# Shaping a nanobody's interface with a bacterial monooxygenase

The target is an antibiotic biosynthesis monooxygenase from Bacillaceae.

Target sequence: MNVYIATGTLDFLKKIEKKYANEQMLAMLNENGAILLHETNGQTVFNEPRRFEVLESYGLLKKEGFVVMNNISVTNEGRPLFEHQFKQIAGTVVNTQGLTALRLLRPLSSNPYIIMTVWENKVLYQNWQSSNKTFDQLKVAFDGQHNIFTSVPNTNKYTIAEND

Starting nanobody, numbered sequentially: QVQLVESGGGLVQAGGSLRLSCTASGRDSSFNNDAWFRQAPGKEREFLATVSLSDGSTYYMDSVKGRFTISRDKGKNTVYLQMDSLKPEDTAVYYCTAVDSLRLMTLYWGQGTQVTVSS

The two are predicted to dock like this:
Amino acid sequence: MNVYIATGTLDFLKKIEKKYANEQMLAMLNENGAILLHETNGQTVFNEPRRFEVLESYGLLKKEGFVVMNNISVTNEGRPLFEHQFKQIAGTVVNTQGLTALRLLRPLSSNPYIIMTVWENKVLYQNWQSSNKTFDQLKVAFDGQHNIFTSVPNTNKYTIAEND
Amino acid sequence: QVQLVESGGGLVQAGGSLRLSCTASGRDSSFNNDAWFRQAPGKEREFLATVSLSDGSTYYMDSVKGRFTISRDKGKNTVYLQMDSLKPEDTAVYYCTAVDSLRLMTLYWGQGTQVTVSS
Repeated sequence: MNVYIATGTLDFLKKIEKKYANEQMLAMLNENGAILLHETNGQTVFNEPRRFEVLESYGLLKKEGFVVMNNISVTNEGRPLFEHQFKQIAGTVVNTQGLTALRLLRPLSSNPYIIMTVWENKVLYQNWQSSNKTFDQLKVAFDGQHNIFTSVPNTNKYTIAEND
Repeated sequence: QVQLVESGGGLVQAGGSLRLSCTASGRDSSFNNDAWFRQAPGKEREFLATVSLSDGSTYYMDSVKGRFTISRDKGKNTVYLQMDSLKPEDTAVYYCTAVDSLRLMTLYWGQGTQVTVSS
């Protein structure tokens, strides 16, 4: 199972989504633009997508909701530990109120991984985030501490573009 | 502040065994795993094994599976790496790590212990 992500205008991406209505596709947007996510065991329909393998998958991708993508760049040495540890974290998160889907996306290139969560709405995500206050902080010690992450994780948030 | 001290390294003949120890202090409840890494001269550091602090479950890389055993002593806040059937290729500095999974898997490292396997 793979995920392919394309960027573009919402109008253009919605035309692709409609053309491939039998495919599992998810158009979404924020202040910076729109993306179209394609989950498939087949080939991509995009010209130059970002390419991922799905390592963990919970829930169905509905055509509604609020999407959070945590972009995480990992050292080569840390990838096995990161993937193993995320599987344990995923098991604790999947029963969270308001969470409708979760994906761990491994890049087919070098980086980054994406942890994607889909929520019924932004408020339920914010409630969960508030009760897990330590999740948004990355501490990097320059004085001899070595982290498996190569940069500070960044977060993109989107609203799913509902059907017609 | 998290501190980790490795011990038990040394010189051993091929086919022999060593037991590494790592004592941790300063952890809070956000830490959920301990792990071992190693770095051979001129090579990148590599992950070897991890153990869960909650249920004791383990995970091993294929290169050491069946030869190395990670374990912990809850009462002494200590993690071990039992290394059997040692090969010259196992010569490296071995590092203990504490894993804070709630803080995006931040790792805290010891200073390392040298293991040298003679042919």

None of these nanobodies has been made or tested, so every structure and binding effect is a prediction.

## CDR1 and CDR2 beside the target's helix

The first variant carries N32Y and Y59W, and it is disfavored by the calculation. In the starting design, our template until something beats it, CDR1's N32 hydrogen-bonds to target Q85 and CDR2's Y59 rests against target H84. The larger rings may fit poorly along this helix, but the variant has no reliable pose to show which is responsible.

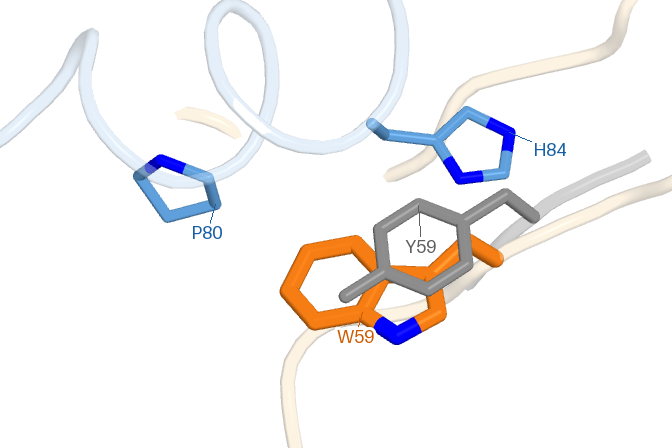
Y59W beside target P80 and H84, with the old side chain gray, the new one orange and target residues blue. In every panel, a dashed line is a polar contact in that particular model; the text goes by what most predictions agree on, which may be fewer bonds.

Pairing Y59N with L102I is expected to reduce affinity sharply. Asparagine removes the ring that lies on target H84, whereas L102 in CDR3 only grazes target T134. The lost ring is the likelier cause, though no dependable complex emerges to confirm it.

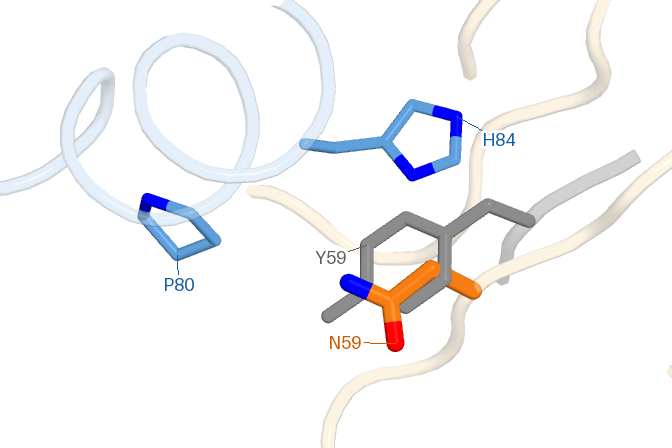
Y59N near target P80 and H84.

## CDR3 and the nonpolar patch

With M105H and L107H, the nanobody comes out far behind in the prediction. The template's M105 nestles among target L81, F82, Q85, I148 and F149, and its L107 also covers target L81 and I148. Polar histidines probably suit this greasy surface badly, and the variant cannot be placed with confidence.

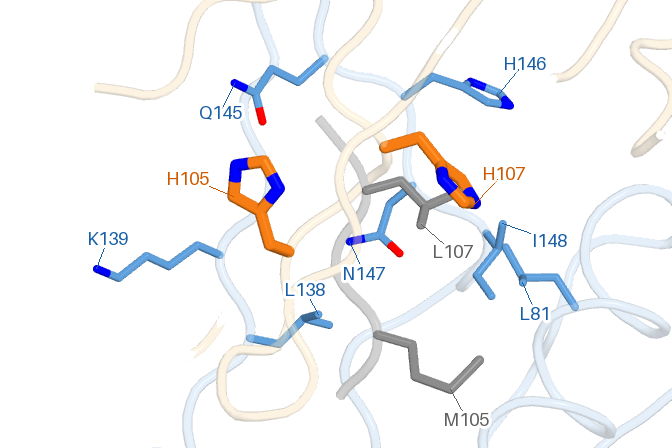
M105H and L107H, overlaid on the template's pose, with target L81, H146, N147 and I148 among the residues shown.

## Around target Q85 and Q88

S57N leaves predicted affinity about where it was. This CDR2 serine only brushes target Q88, and asparagine makes no lasting contact, so little is at stake. The template keeps serine.

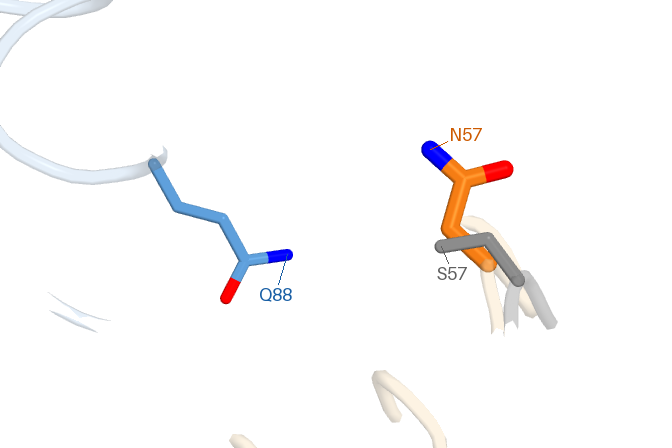
S57N near target Q88.

N33G performs on a par with the template in silico and is not adopted. N33 in CDR1 packs against target Q85 and hydrogen-bonds to it, while glycine has no steady contact. Either those interactions contribute little, or glycine's backbone freedom offsets their loss.

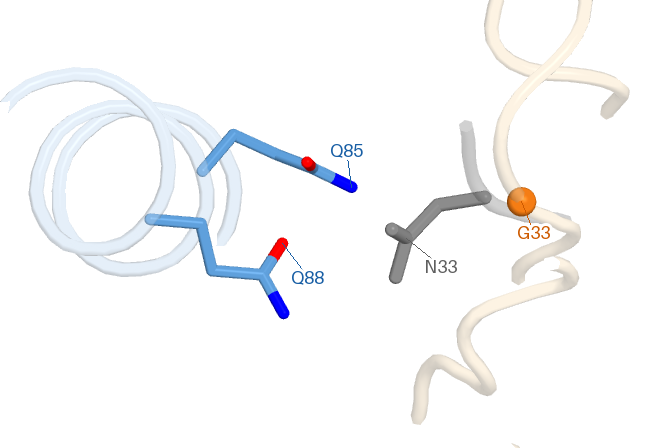
N33G near target Q85 and Q88.

A variant with N32I and Y59K is expected to be a much weaker binder. Isoleucine's side chain cannot reproduce the hydrogen bond to target Q85, and flexible, charged lysine offers target H84 no flat ring. Either loss could matter, and the pose is too uncertain to separate them.

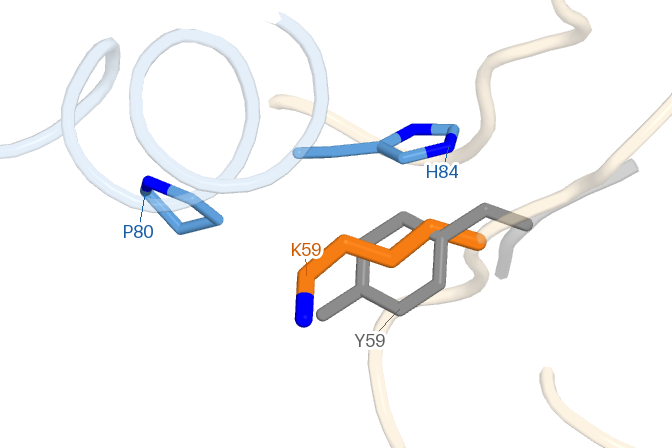
Y59K beside target P80 and H84.

## CDR3 and the loop around target K139

S52A together with R103E outperforms the template by a wide margin in silico. R103 merely skims target Q137, but glutamate lies against target K139 and forms a salt bridge. Trading a positive charge for a negative one near a lysine plausibly explains the gain. Neither serine nor alanine at CDR2 position 52 holds a target contact, though an indirect contribution cannot be excluded. Both substitutions enter the template.

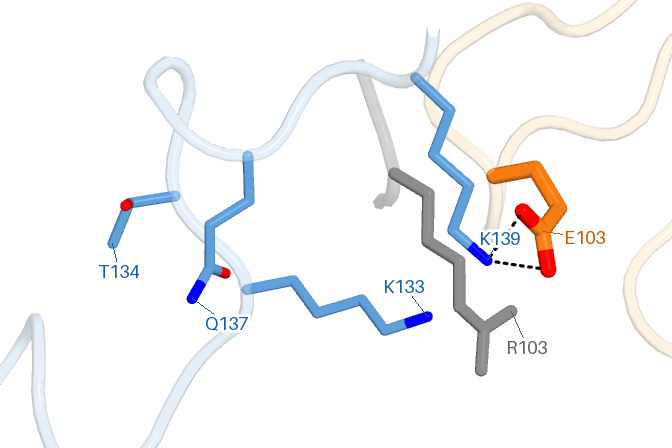
R103E with target K133, T134, Q137 and K139.

L102R comes out ahead in the prediction and joins the template. Leucine hardly reaches target K133 and arginine has no steady partner, so direct contacts do not explain the result. The loop may settle differently: binder L104 gains packing on target F82 and F149, while binder E103 picks up target L138 but loses its salt bridge.

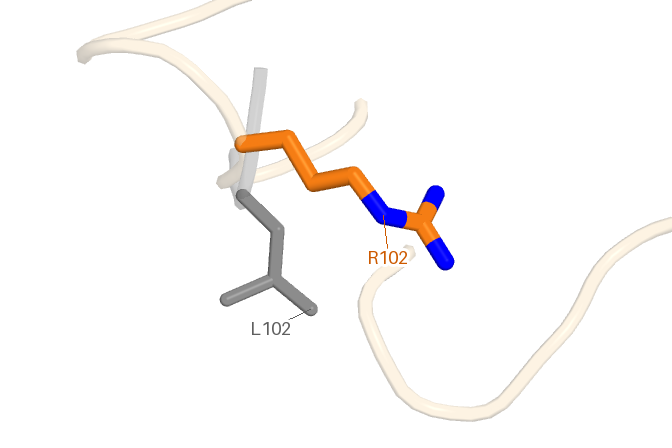
L102R, with no target residue close enough to draw.

## CDR1 and CDR3 across target L81 and Q85

On its own, N32I is strongly disfavored by the calculation. The hydrogen bond to target Q85 gives way to a faint touch, and binder L104 leaves target I89, although binder L107 regains target I148. In this setting, isoleucine appears to give up a polar contact without finding a replacement.

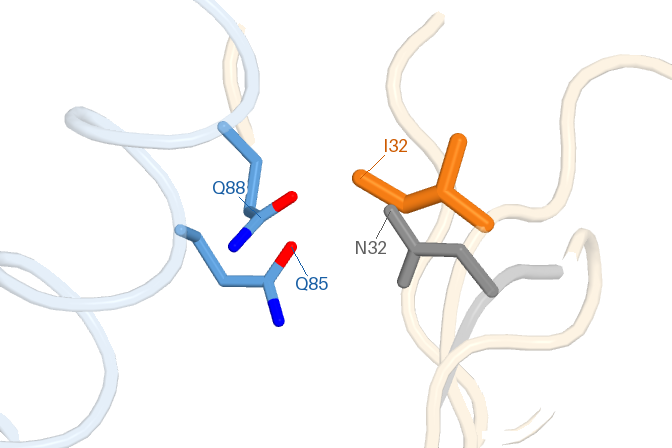
N32I near target Q85 and Q88.

Combining N32I with L107V is expected to reduce affinity greatly. I32 again scarcely meets target Q85, and the shorter valine packs on target I148 instead of L81. Binder T50 gains target H84, but binder E103 loses target L138 and binder L104 loses target F82 and I89, suggesting a looser CDR3.

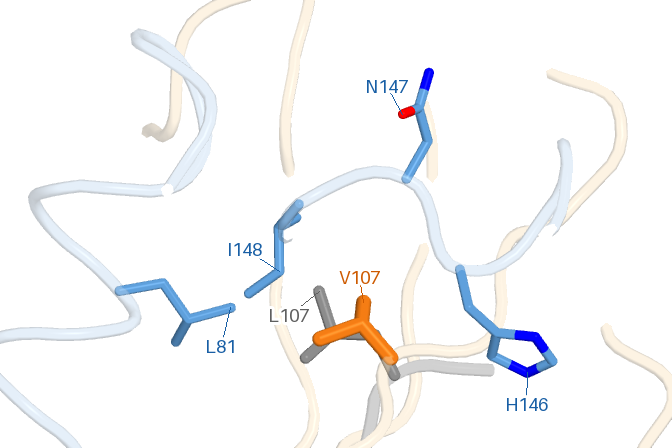
L107V with target L81, H146, N147 and I148.

L107V alone underperforms in silico, so the template stands. Valine again trades target L81 for I148, and binder E103 slips off target L138. In this arrangement, valine seems too short to reach the helix.

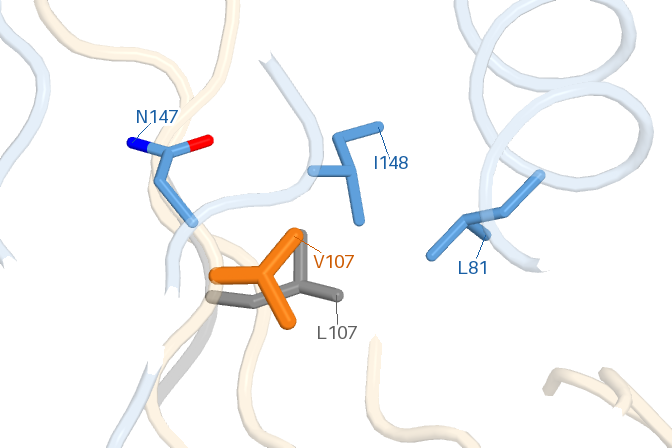
L107V beside target L81, N147 and I148.

The combination of N33E, M105Q and Y108G falls far behind in the prediction, with no trustworthy pose. Glutamate brings a charge beside target Q85, glutamine puts an amide in methionine's largely nonpolar site, and glycine removes a tyrosine that only grazes target K139. Polarity at binder position 105 is a reasonable suspect, but its effect is not isolated.

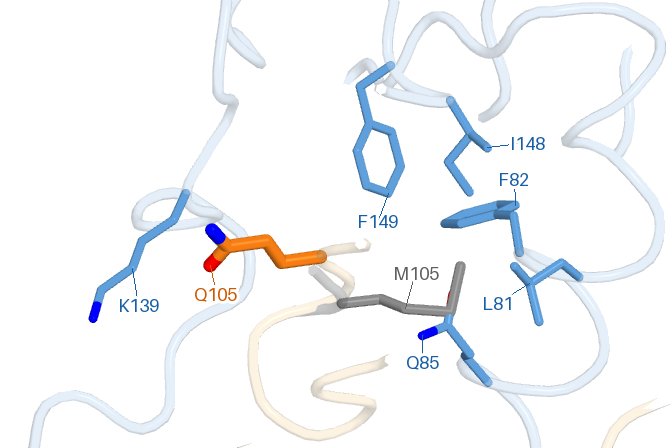
M105Q with target L81, F82, Q85, K139, I148 and F149.

Y59F, M105E and L107F together yield what is expected to be a far weaker binder. F59 retains a ring for target H84, and F107 adds bulk where leucine meets target L81. Burying glutamate near target F82 and F149 is probably the costliest change, since a charge must shed water there, but no reliable pose supports that inference.

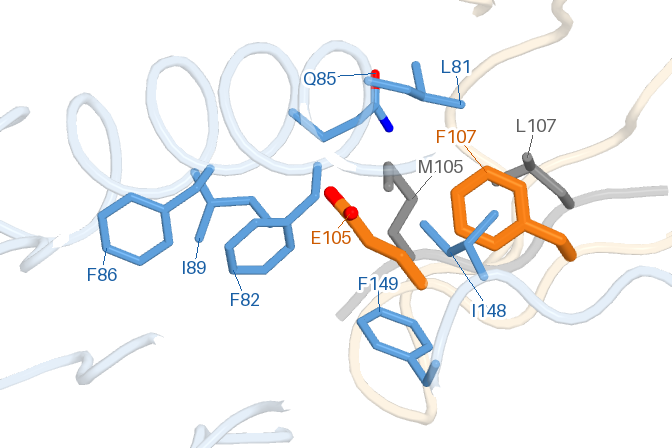
M105E and L107F with target L81, F82, Q85, F86, I89, I148 and F149.

A variant bearing L104D, M105F and Y108G is heavily disfavored by the calculation and finds no convincing placement. The template's L104 sits among target F82, I89, F135, L138 and F149, poor company for aspartate. Rigid phenylalanine may not fit where methionine bends, and G108 may loosen the loop, so the blame cannot be assigned.

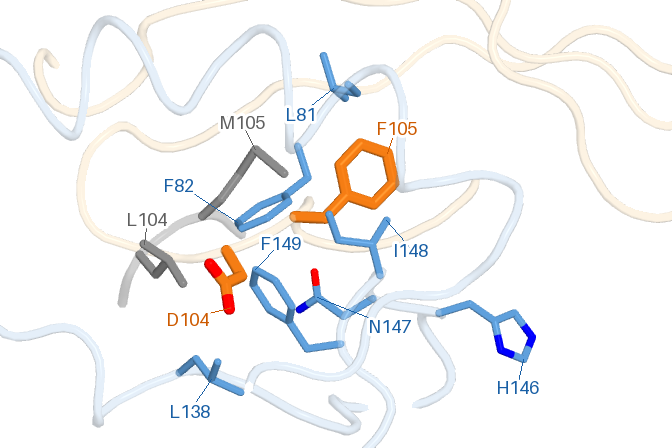
L104D and M105F, overlaid on the template's pose, with target residues including L81, F82, L138, I148 and F149.

Bringing together N32I, N33G and L107V is expected to enhance affinity, and all three are kept. I32 now packs on target I89 and hydrogen-bonds through its backbone to target Q88, while G33 only brushes target Q85. V107 reaches both target L81 and I148 and adds a backbone hydrogen bond to target N147. Binder T50 meets target H84 and takes over hydrogen bonding to Q85, and binder A35 gains target L81. In exchange, binder R45 loses target E77, and binder M105 loses target L81 and I148.

Only N33G separates this variant from the strongly disfavored N32I and L107V pair. Glycine, neutral in the starting design, may supply the room or flexibility that lets the other two settle.

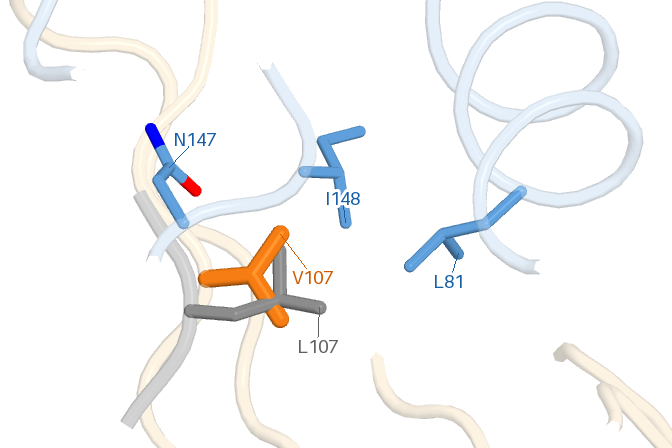
L107V with target L81, N147 and I148.

## The interface as a whole

This last variant is the best overall and is predicted to bind far more strongly than the start. It carries N32I, N33G, S52A, L102R, R103E and L107V.

Final sequence: QVQLVESGGGLVQAGGSLRLSCTASGRDSSFIGDAWFRQAPGKEREFLATVALSDGSTYYMDSVKGRFTISRDKGKNTVYLQMDSLKPEDTAVYYCTAVDSRELMTVYWGQGTQVTVSS

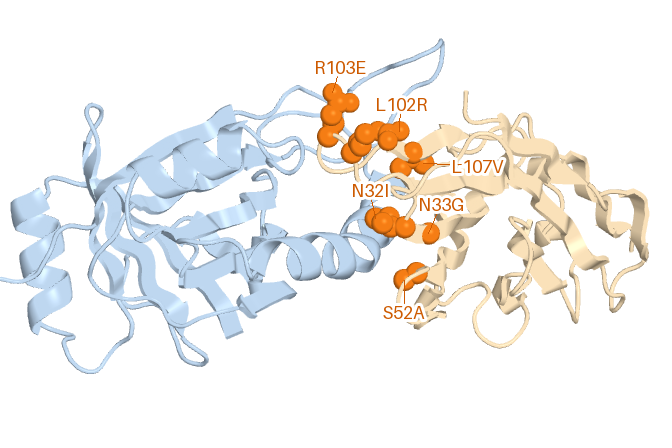
The final complex, with the target pale blue, the nanobody pale orange and side chains that differ from the start as orange spheres.

The predictions favor a nonpolar CDR3 core, with L104, M105 and V107 covering the patch around target L81, F82, I148 and F149. At its edge, they favor an acidic residue at binder position 103 facing target K139, and arginine over leucine at 102. Along the target's helix, binder F37 and F47 cover L81, binder Y59 lays an aromatic ring on P80 and H84, and the small polar CDR2 residues T50, S54 and S57 supply hydrogen bonds.

Variants that put polar or charged groups at binder positions 104 and 105, or replace Y59, are consistently disfavored, though each carries other substitutions too. Target Q85 appears to want a hydrogen-bond partner, whether binder N32 or T50. Finally, the predictions favor I32 and V107 only as a set with G33, and disfavor either one introduced alone.